# Side-chain swaps in an antibody Fv against an RNase H type-1 domain-containing protein

Target sequence: MIKVYIDASTKGNPGPSGGGILIIHENKQEQLTVPLSDGSNHQAEFEVFLKTLEILKEKGWVNETILCYSDSKVLVSTIDKNHTNNESFSSLLYEIQQLLAQFHLLILQWIPESKNKGADNLARQALQKQLNP

Starting Fv, heavy (HC) and light (LC) variable domains: VH: EVQLVESGGGLIQPGGSLRLSCAASGFNIGYQHLSWVRQAPGKGLEWVSVILANDKTYYADSVKGRFTISRDNSKNTLYLQMSSLRAEDTAVYYCARRAVAGSGYWGQGTMVTVSS VL: DIQMTQSPFTLSASVGDRVTITCRASQSISDFLNWYQQKPGKAPKLLIYAADFLASGVPSRFSGSESGTDFTLTISSLQPEDFATYYCQQFYSASWTFGQGTKVEIK

The predicted pose of the binder on its target:
Amino acid sequence: MIKVYIDASTKGNPGPSGGGILIIHENKQEQLTVPLSDGSNHQAEFEVFLKTLEILKEKGWVNETILCYSDSKVLVSTIDKNHTNNESFSSLLYEIQQLLAQFHLLILQWIPESKNKGADNLARQALQKQLNP
Amino acid sequence: EVQLVESGGGLIQPGGSLRLSCAASGFNIGYQHLSWVRQAPGKGLEWVSVILANDKTYYADSVKGRFTISRDNSKNTLYLQMSSLRAEDTAVYYCARRAVAGSGYWGQGTMVTVSS
Amino acid sequence: DIQMTQSPFTLSASVGDRVTITCRASQSISDFLNWYQQKPGKAPKLLIYAADFLASGVPSRFSGSESGTDFTLTISSLQPEDFATYYCQQFYSASWTFGQGTKVEIK
């Protein structure tokens, strides 16, 4: 069983971005900061989710039950609908769909921002690393 | 808006076959986890079957070998093919999607009655 | 299979009462638990998701909590519209399981 919290932080809109990924596996916590592409704050949320799926696959966890939390309503609703009319998200959505098909049981669940502080802090750290290399 | 609408229920004799449909709108059913859940009159909720985002399927022991879940992405529709029906299969059948984004999505249900 | 043991099966209460319903999982399921409300002739309605998050449009008098494998739904001040049957449901497994239900009746 795996729980994951994700968030993105962007300076400006659009602008430099960083991703925070908090993984809880077997009562052990992993705190990850990842660089993201420059873009809008919504694009950053999609990219951090995509990178999360890639990391979970690289760890060999595709057959695990995974609950992933995000405070982005745009991300969660787009994955939930499995469709977007927004061209800026359509390429990211396609890549996410291809990865999701490889997972046994991964669920993306929305949570309020106030319940996502750990991932938010990691995303801000990731952004600062981008701004001060 | 997300909607799930079941159809295909009715009265059938024991040993008969029936196919239930669940038409989805407001989302694409591809790469989704989708379930059938049933409720016998005056009884609780009973999970029947699931098709996962990776197309793997699972069934309750009470229906294994008799029911088949499937989906047709081109029609945005989930199916439950039921065969060798028994009186104890009498229930309202719901299609449901896993709770996401603070919302749970269930259809209104379709009634299946198995009796002589 | 993950068994969900729900109690009580029937509960009589008055408007304004604090109502507590419990559900116990036969193994660890973390916070992979939902609570539903069902009124006669209607589909189940999501109340609480992931053990303690309030579903959209659900009044704040509803809350959920967890301790180990024990899960609790609380209605802080019962209202007339809250007379219904309540179900817990685990979603940790691909094979869902529901509690047997708790019917809340007017005293």

Numbering runs sequentially along each chain, and residues without HC or LC belong to the target. All structures and binding effects here were computed, not measured.

The HC loops lay against a helix and loop spanning Ile79 to Asn82, a second helix carrying Gln97 and Ala101, and the stretch from Phe103 to Ile107. The LC covered Met1, Lys3, Thr65 to Tyr69 and Gln109 to Pro112. Each variant was built on the best design so far and compared with it, and only improvements were carried forward.

## 1. HC position 28

Threonine in place of HC Asn28 was a predicted regression from the starting design. Threonine kept the backbone hydrogen bond with Lys81 and the packing on Asn82, but lost asparagine's hydrogen bond to the Asn82 backbone, probably for lack of reach. New packing of LC Ala50 on Tyr69 did not compensate.

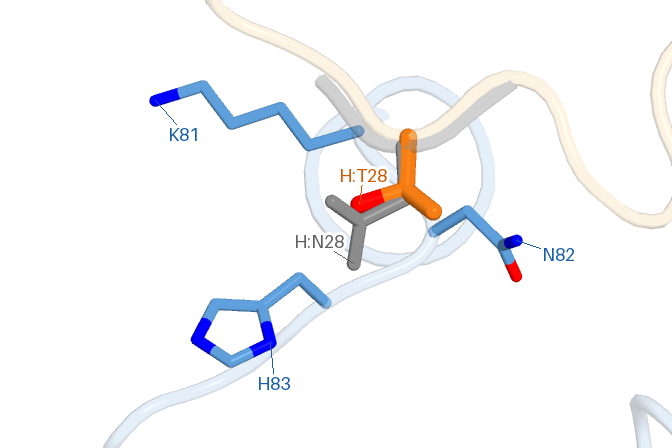
Threonine (orange) in place of HC Asn28 (gray), with target residues Lys81, Asn82 and His83 in blue. Here and below, any dashes link polar atoms that lie close in one sampled model; the description keeps to bonds found in a majority of the models.

## 2. HC position 100

Arginine in place of HC Val100 produced much looser predicted binding. Valine had packed on Asp80, whereas arginine left the complex without a reliable pose. Although its charge complements aspartate, the long side chain may not have fitted.

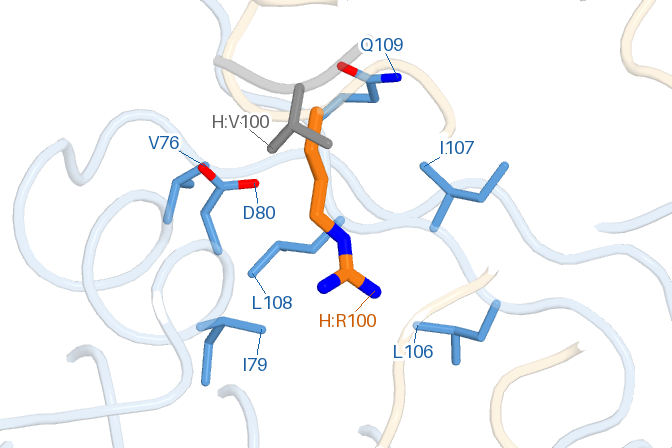
Arginine in place of HC Val100, near Val76, Asp80 and Leu108.

## 3. HC position 32 and LC position 31

Applied together, arginine in place of HC Gln32 and glutamate in place of LC Asp31 strongly disfavored binding in the model. The glutamine had hydrogen-bonded to the Ile79 and Asp80 backbone, and the aspartate had formed a salt bridge with Lys3 and a hydrogen bond to Tyr69. No dependable pose emerged. Either longer side chain could have disturbed these polar contacts.

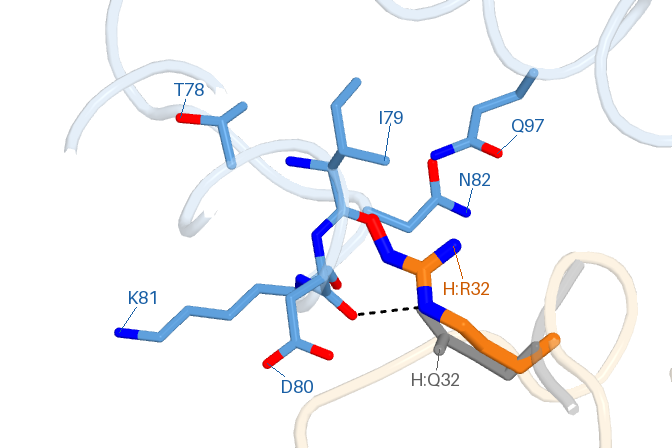
Arginine in place of HC Gln32, near Ile79, Asp80 and Lys81.

## 4. LC position 53

With tyrosine in place of LC Phe53, the predicted verdict was severe impairment. Phenylalanine had rested on Ile111 and Pro112, but the variant could not be placed with confidence. The added hydroxyl may have been poorly accommodated on this nonpolar patch.

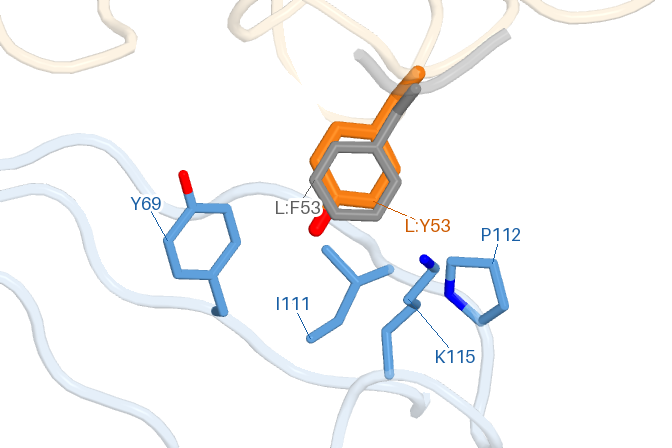
Tyrosine in place of LC Phe53, near Ile111, Pro112 and Lys115.

## 5. HC position 100

With serine in place of HC Val100, binding was expected to increase, and the swap was kept. Valine's packing on Asp80 gave way to a hydrogen bond, and HC Asn54 gained packing on target Ala101. A small hydroxyl donor apparently suited the carboxylate better than nonpolar valine or bulky arginine.

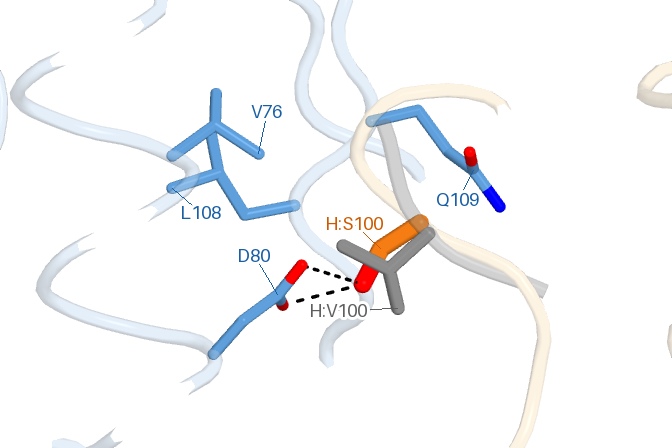
Serine in place of HC Val100, near Val76, Asp80 and Gln109.

## 6. LC position 49

The model suggested that valine in place of LC Tyr49, a framework residue, hindered recognition of the target. Valine packed on Gln109 but could not replace tyrosine's hydrogen bond to the Trp110 backbone. HC Asn28 and HC His33 also lost their bonds to the Asn82 and Leu106 backbones. These losses probably outweighed new HC packing on Asn82 and Val76.

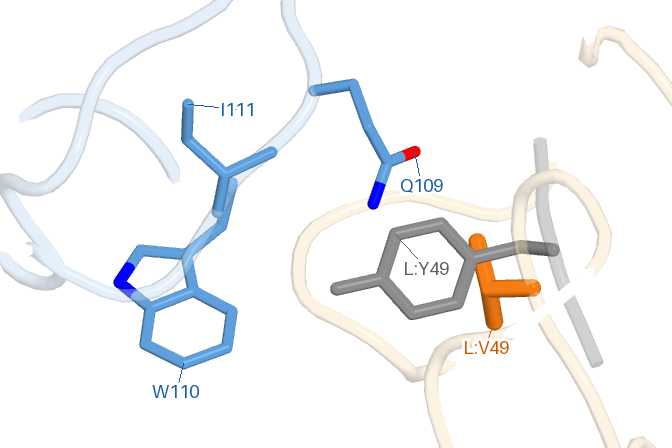
Valine in place of LC Tyr49, near Gln109, Trp110 and Ile111.

## 7. LC position 92

Phenylalanine in place of LC Tyr92 brought essentially no predicted change, so tyrosine stayed. Packing on Met1 and the backbone hydrogen bond to Thr65 survived, while packing on Thr65 lapsed, as did that of HC Asn54 on target Ala101. The hydroxyl seemed dispensable.

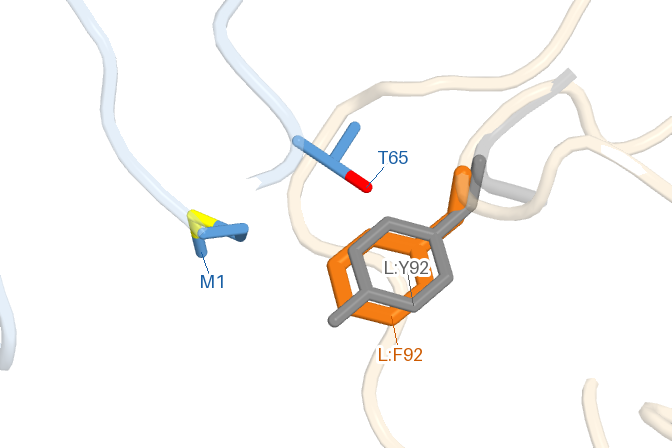
Phenylalanine in place of LC Tyr92, beside Met1 and Thr65.

## 8. HC position 30

Lysine in place of HC Gly30 produced far looser binding in the prediction, with no trustworthy pose. Glycine had hydrogen-bonded to Asn82 through its backbone. That close approach may have required a residue without a side chain, or a backbone shape that glycine adopts easily.

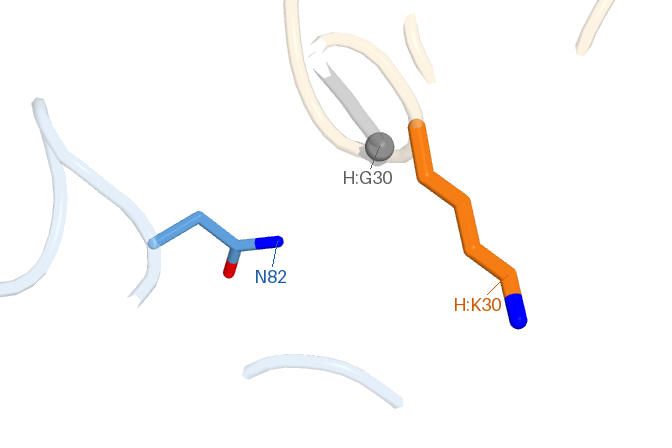
Lysine in place of HC Gly30, beside Asn82.

## 9. HC positions 31 and 101

Applied together, phenylalanine in place of HC Tyr31 and glycine in place of HC Ala101 favored predicted binding, and both were carried forward. The ring still packed on target Gln97 and Ala101. Glycine, like alanine, only grazed Val76, Asp80 and Trp110, and it no longer reached Gln109. Neighboring HC Ser100 gained a backbone-to-backbone hydrogen bond with Trp110, perhaps through added loop flexibility, but neither swap could be credited alone.

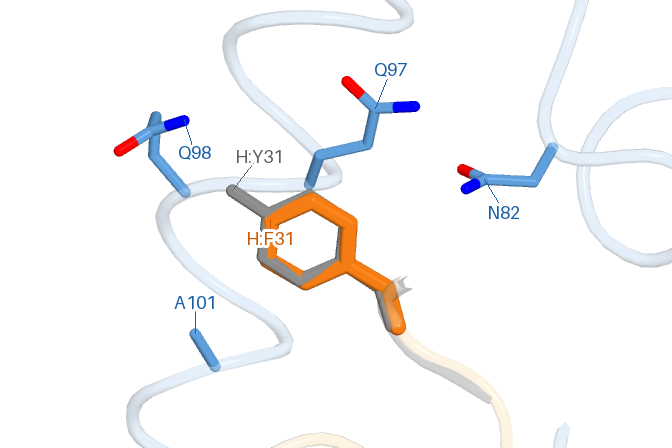
Phenylalanine in place of HC Tyr31, near the target's Asn82, Gln97 and Ala101.

## 10. LC positions 30 and 31

With leucine in place of LC Ser30 and glycine in place of LC Asp31, the computed verdict was a large impairment. Leucine kept the packing on Met1 and added a backbone hydrogen bond to Lys3. Glycine, however, gave up the Lys3 salt bridge and the Tyr69 hydrogen bond, and LC Tyr92 lost its packing on Thr65. The missing carboxylate was a plausible cause, though it was never removed on its own.

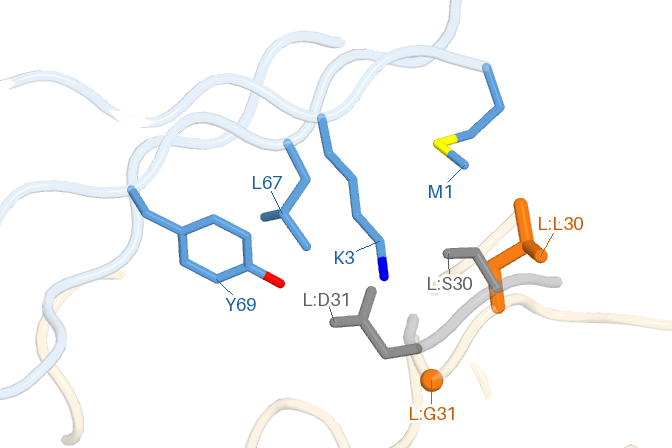
Leucine in place of LC Ser30 and glycine in place of LC Asp31, near Met1, Lys3 and Tyr69.

## 11. LC position 92

With leucine in place of LC Tyr92, binding was expected to rise, and the swap was retained. Leucine preserved the packing on Met1 and Thr65 and the backbone bond to Thr65. Elsewhere, LC Asp31 gained packing on Lys3, LC Phe32 on Met1 and LC Ala50 on Tyr69. A side chain smaller than either aromatic ring may have let the LC settle closer.

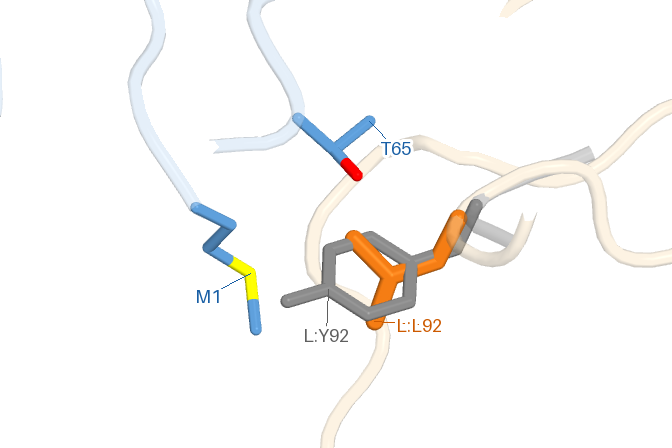
Leucine in place of LC Tyr92, beside Met1 and Thr65.

## 12. LC position 52

The model suggested that glycine in place of LC Asp52 enhanced recognition, and this variant became the best design so far. Neither residue touched the target consistently, so the contacts did not explain the gain.

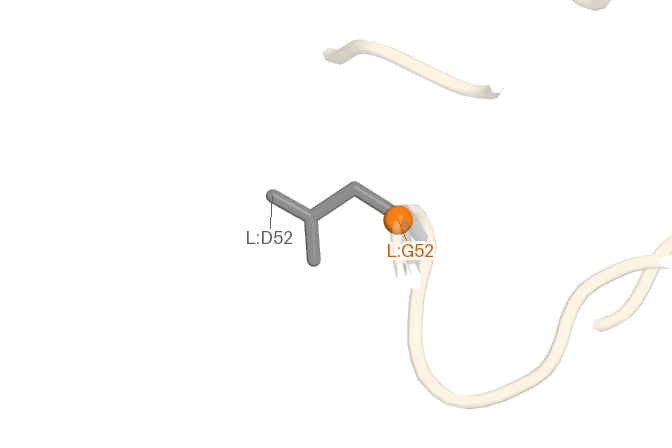
Glycine in place of LC Asp52, with no target residue close enough to be drawn.

## 13. LC position 94

Glycine in place of LC Ala94 was a large predicted regression. Alanine had only brushed His104 and Leu105, and glycine made no lasting contact. HC Leu52 gained packing on Leu105, and HC Ser100 gained hydrogen bonds with Asp80 and Leu108, so the contacts did not account for the drop. Glycine may have loosened the loop.

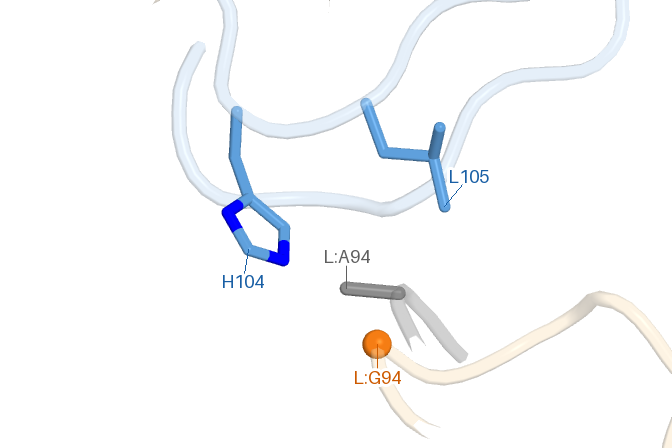
Glycine in place of LC Ala94, near His104 and Leu105.

## 14. HC position 27

Glutamate in place of HC Phe27 produced looser predicted binding. Glutamate still packed on Lys81 but formed no salt bridge with it. HC Asn28 lost its bond to the Asn82 backbone, and HC Asn54 its packing on target Ala101. The ring may have helped hold its loop in position.

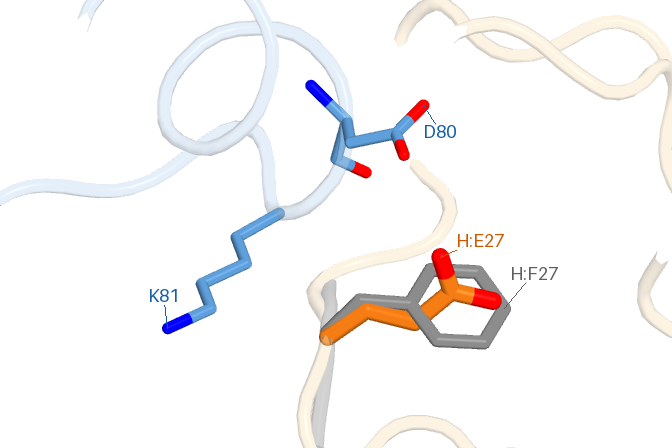
Glutamate in place of HC Phe27, near Asp80 and Lys81.

## 15. LC position 32

Tyrosine in place of LC Phe32 strongly disfavored modelled binding. It still packed on Met1, Thr65 and Leu67 and added hydrogen bonds to the Ile2 and Leu67 backbones, but lost Ile66. LC Asp31 and LC Ala50 also lost their packing on Lys3 and Tyr69. Accommodating the hydroxyl probably displaced the ring and its neighbors.

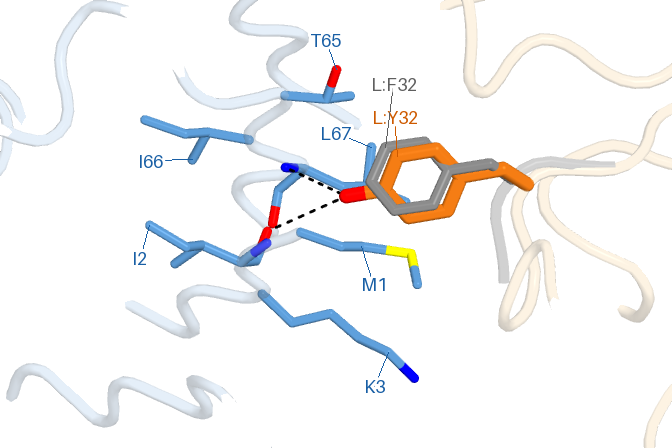
Tyrosine in place of LC Phe32, near Met1, Ile2, Ile66 and Leu67.

## The final design and what the target wants

Variant 12 was the best overall, carrying HC Phe31, Ser100 and Gly101 with LC Gly52 and Leu92. It had a confidently modelled interface and was predicted to bind far better than the start.

Final sequence: VH: EVQLVESGGGLIQPGGSLRLSCAASGFNIGFQHLSWVRQAPGKGLEWVSVILANDKTYYADSVKGRFTISRDNSKNTLYLQMSSLRAEDTAVYYCARRASGGSGYWGQGTMVTVSS VL: DIQMTQSPFTLSASVGDRVTITCRASQSISDFLNWYQQKPGKAPKLLIYAAGFLASGVPSRFSGSESGTDFTLTISSLQPEDFATYYCQQFLSASWTFGQGTKVEIK

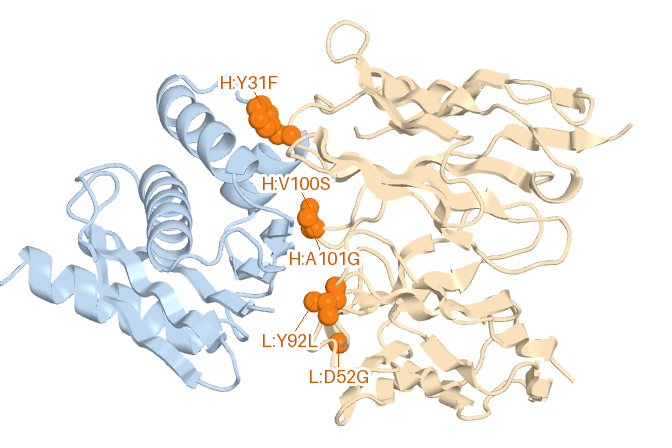
The final complex, with the target pale blue, the binder pale orange and side chains differing from the start as orange spheres.

The predictions favored precise polar contacts around Asp80 to Asn82: a small hydrogen-bond donor at HC 100, with HC Asn28, Gly30 and Gln32 retained and a ring at HC 27. HC Arg97, which salt-bridged Asp80, and HC His33, which bonded to the Leu106 backbone, were never varied.

On the LC side, they favored hydrophobic side chains without hydroxyls: phenylalanine at LC 32 against Met1 and Leu67, phenylalanine at LC 53 on Ile111 and Pro112, and leucine at LC 92. The best design also kept LC Asp31 paired with Lys3 and LC Tyr49 bonded to Trp110.

The predictions argued against long, positively charged side chains at HC 30 and 100, tyrosine at LC 32 and 53, and glycine at LC 94. Extra hydrogen bonds alone did not assure better predicted binding.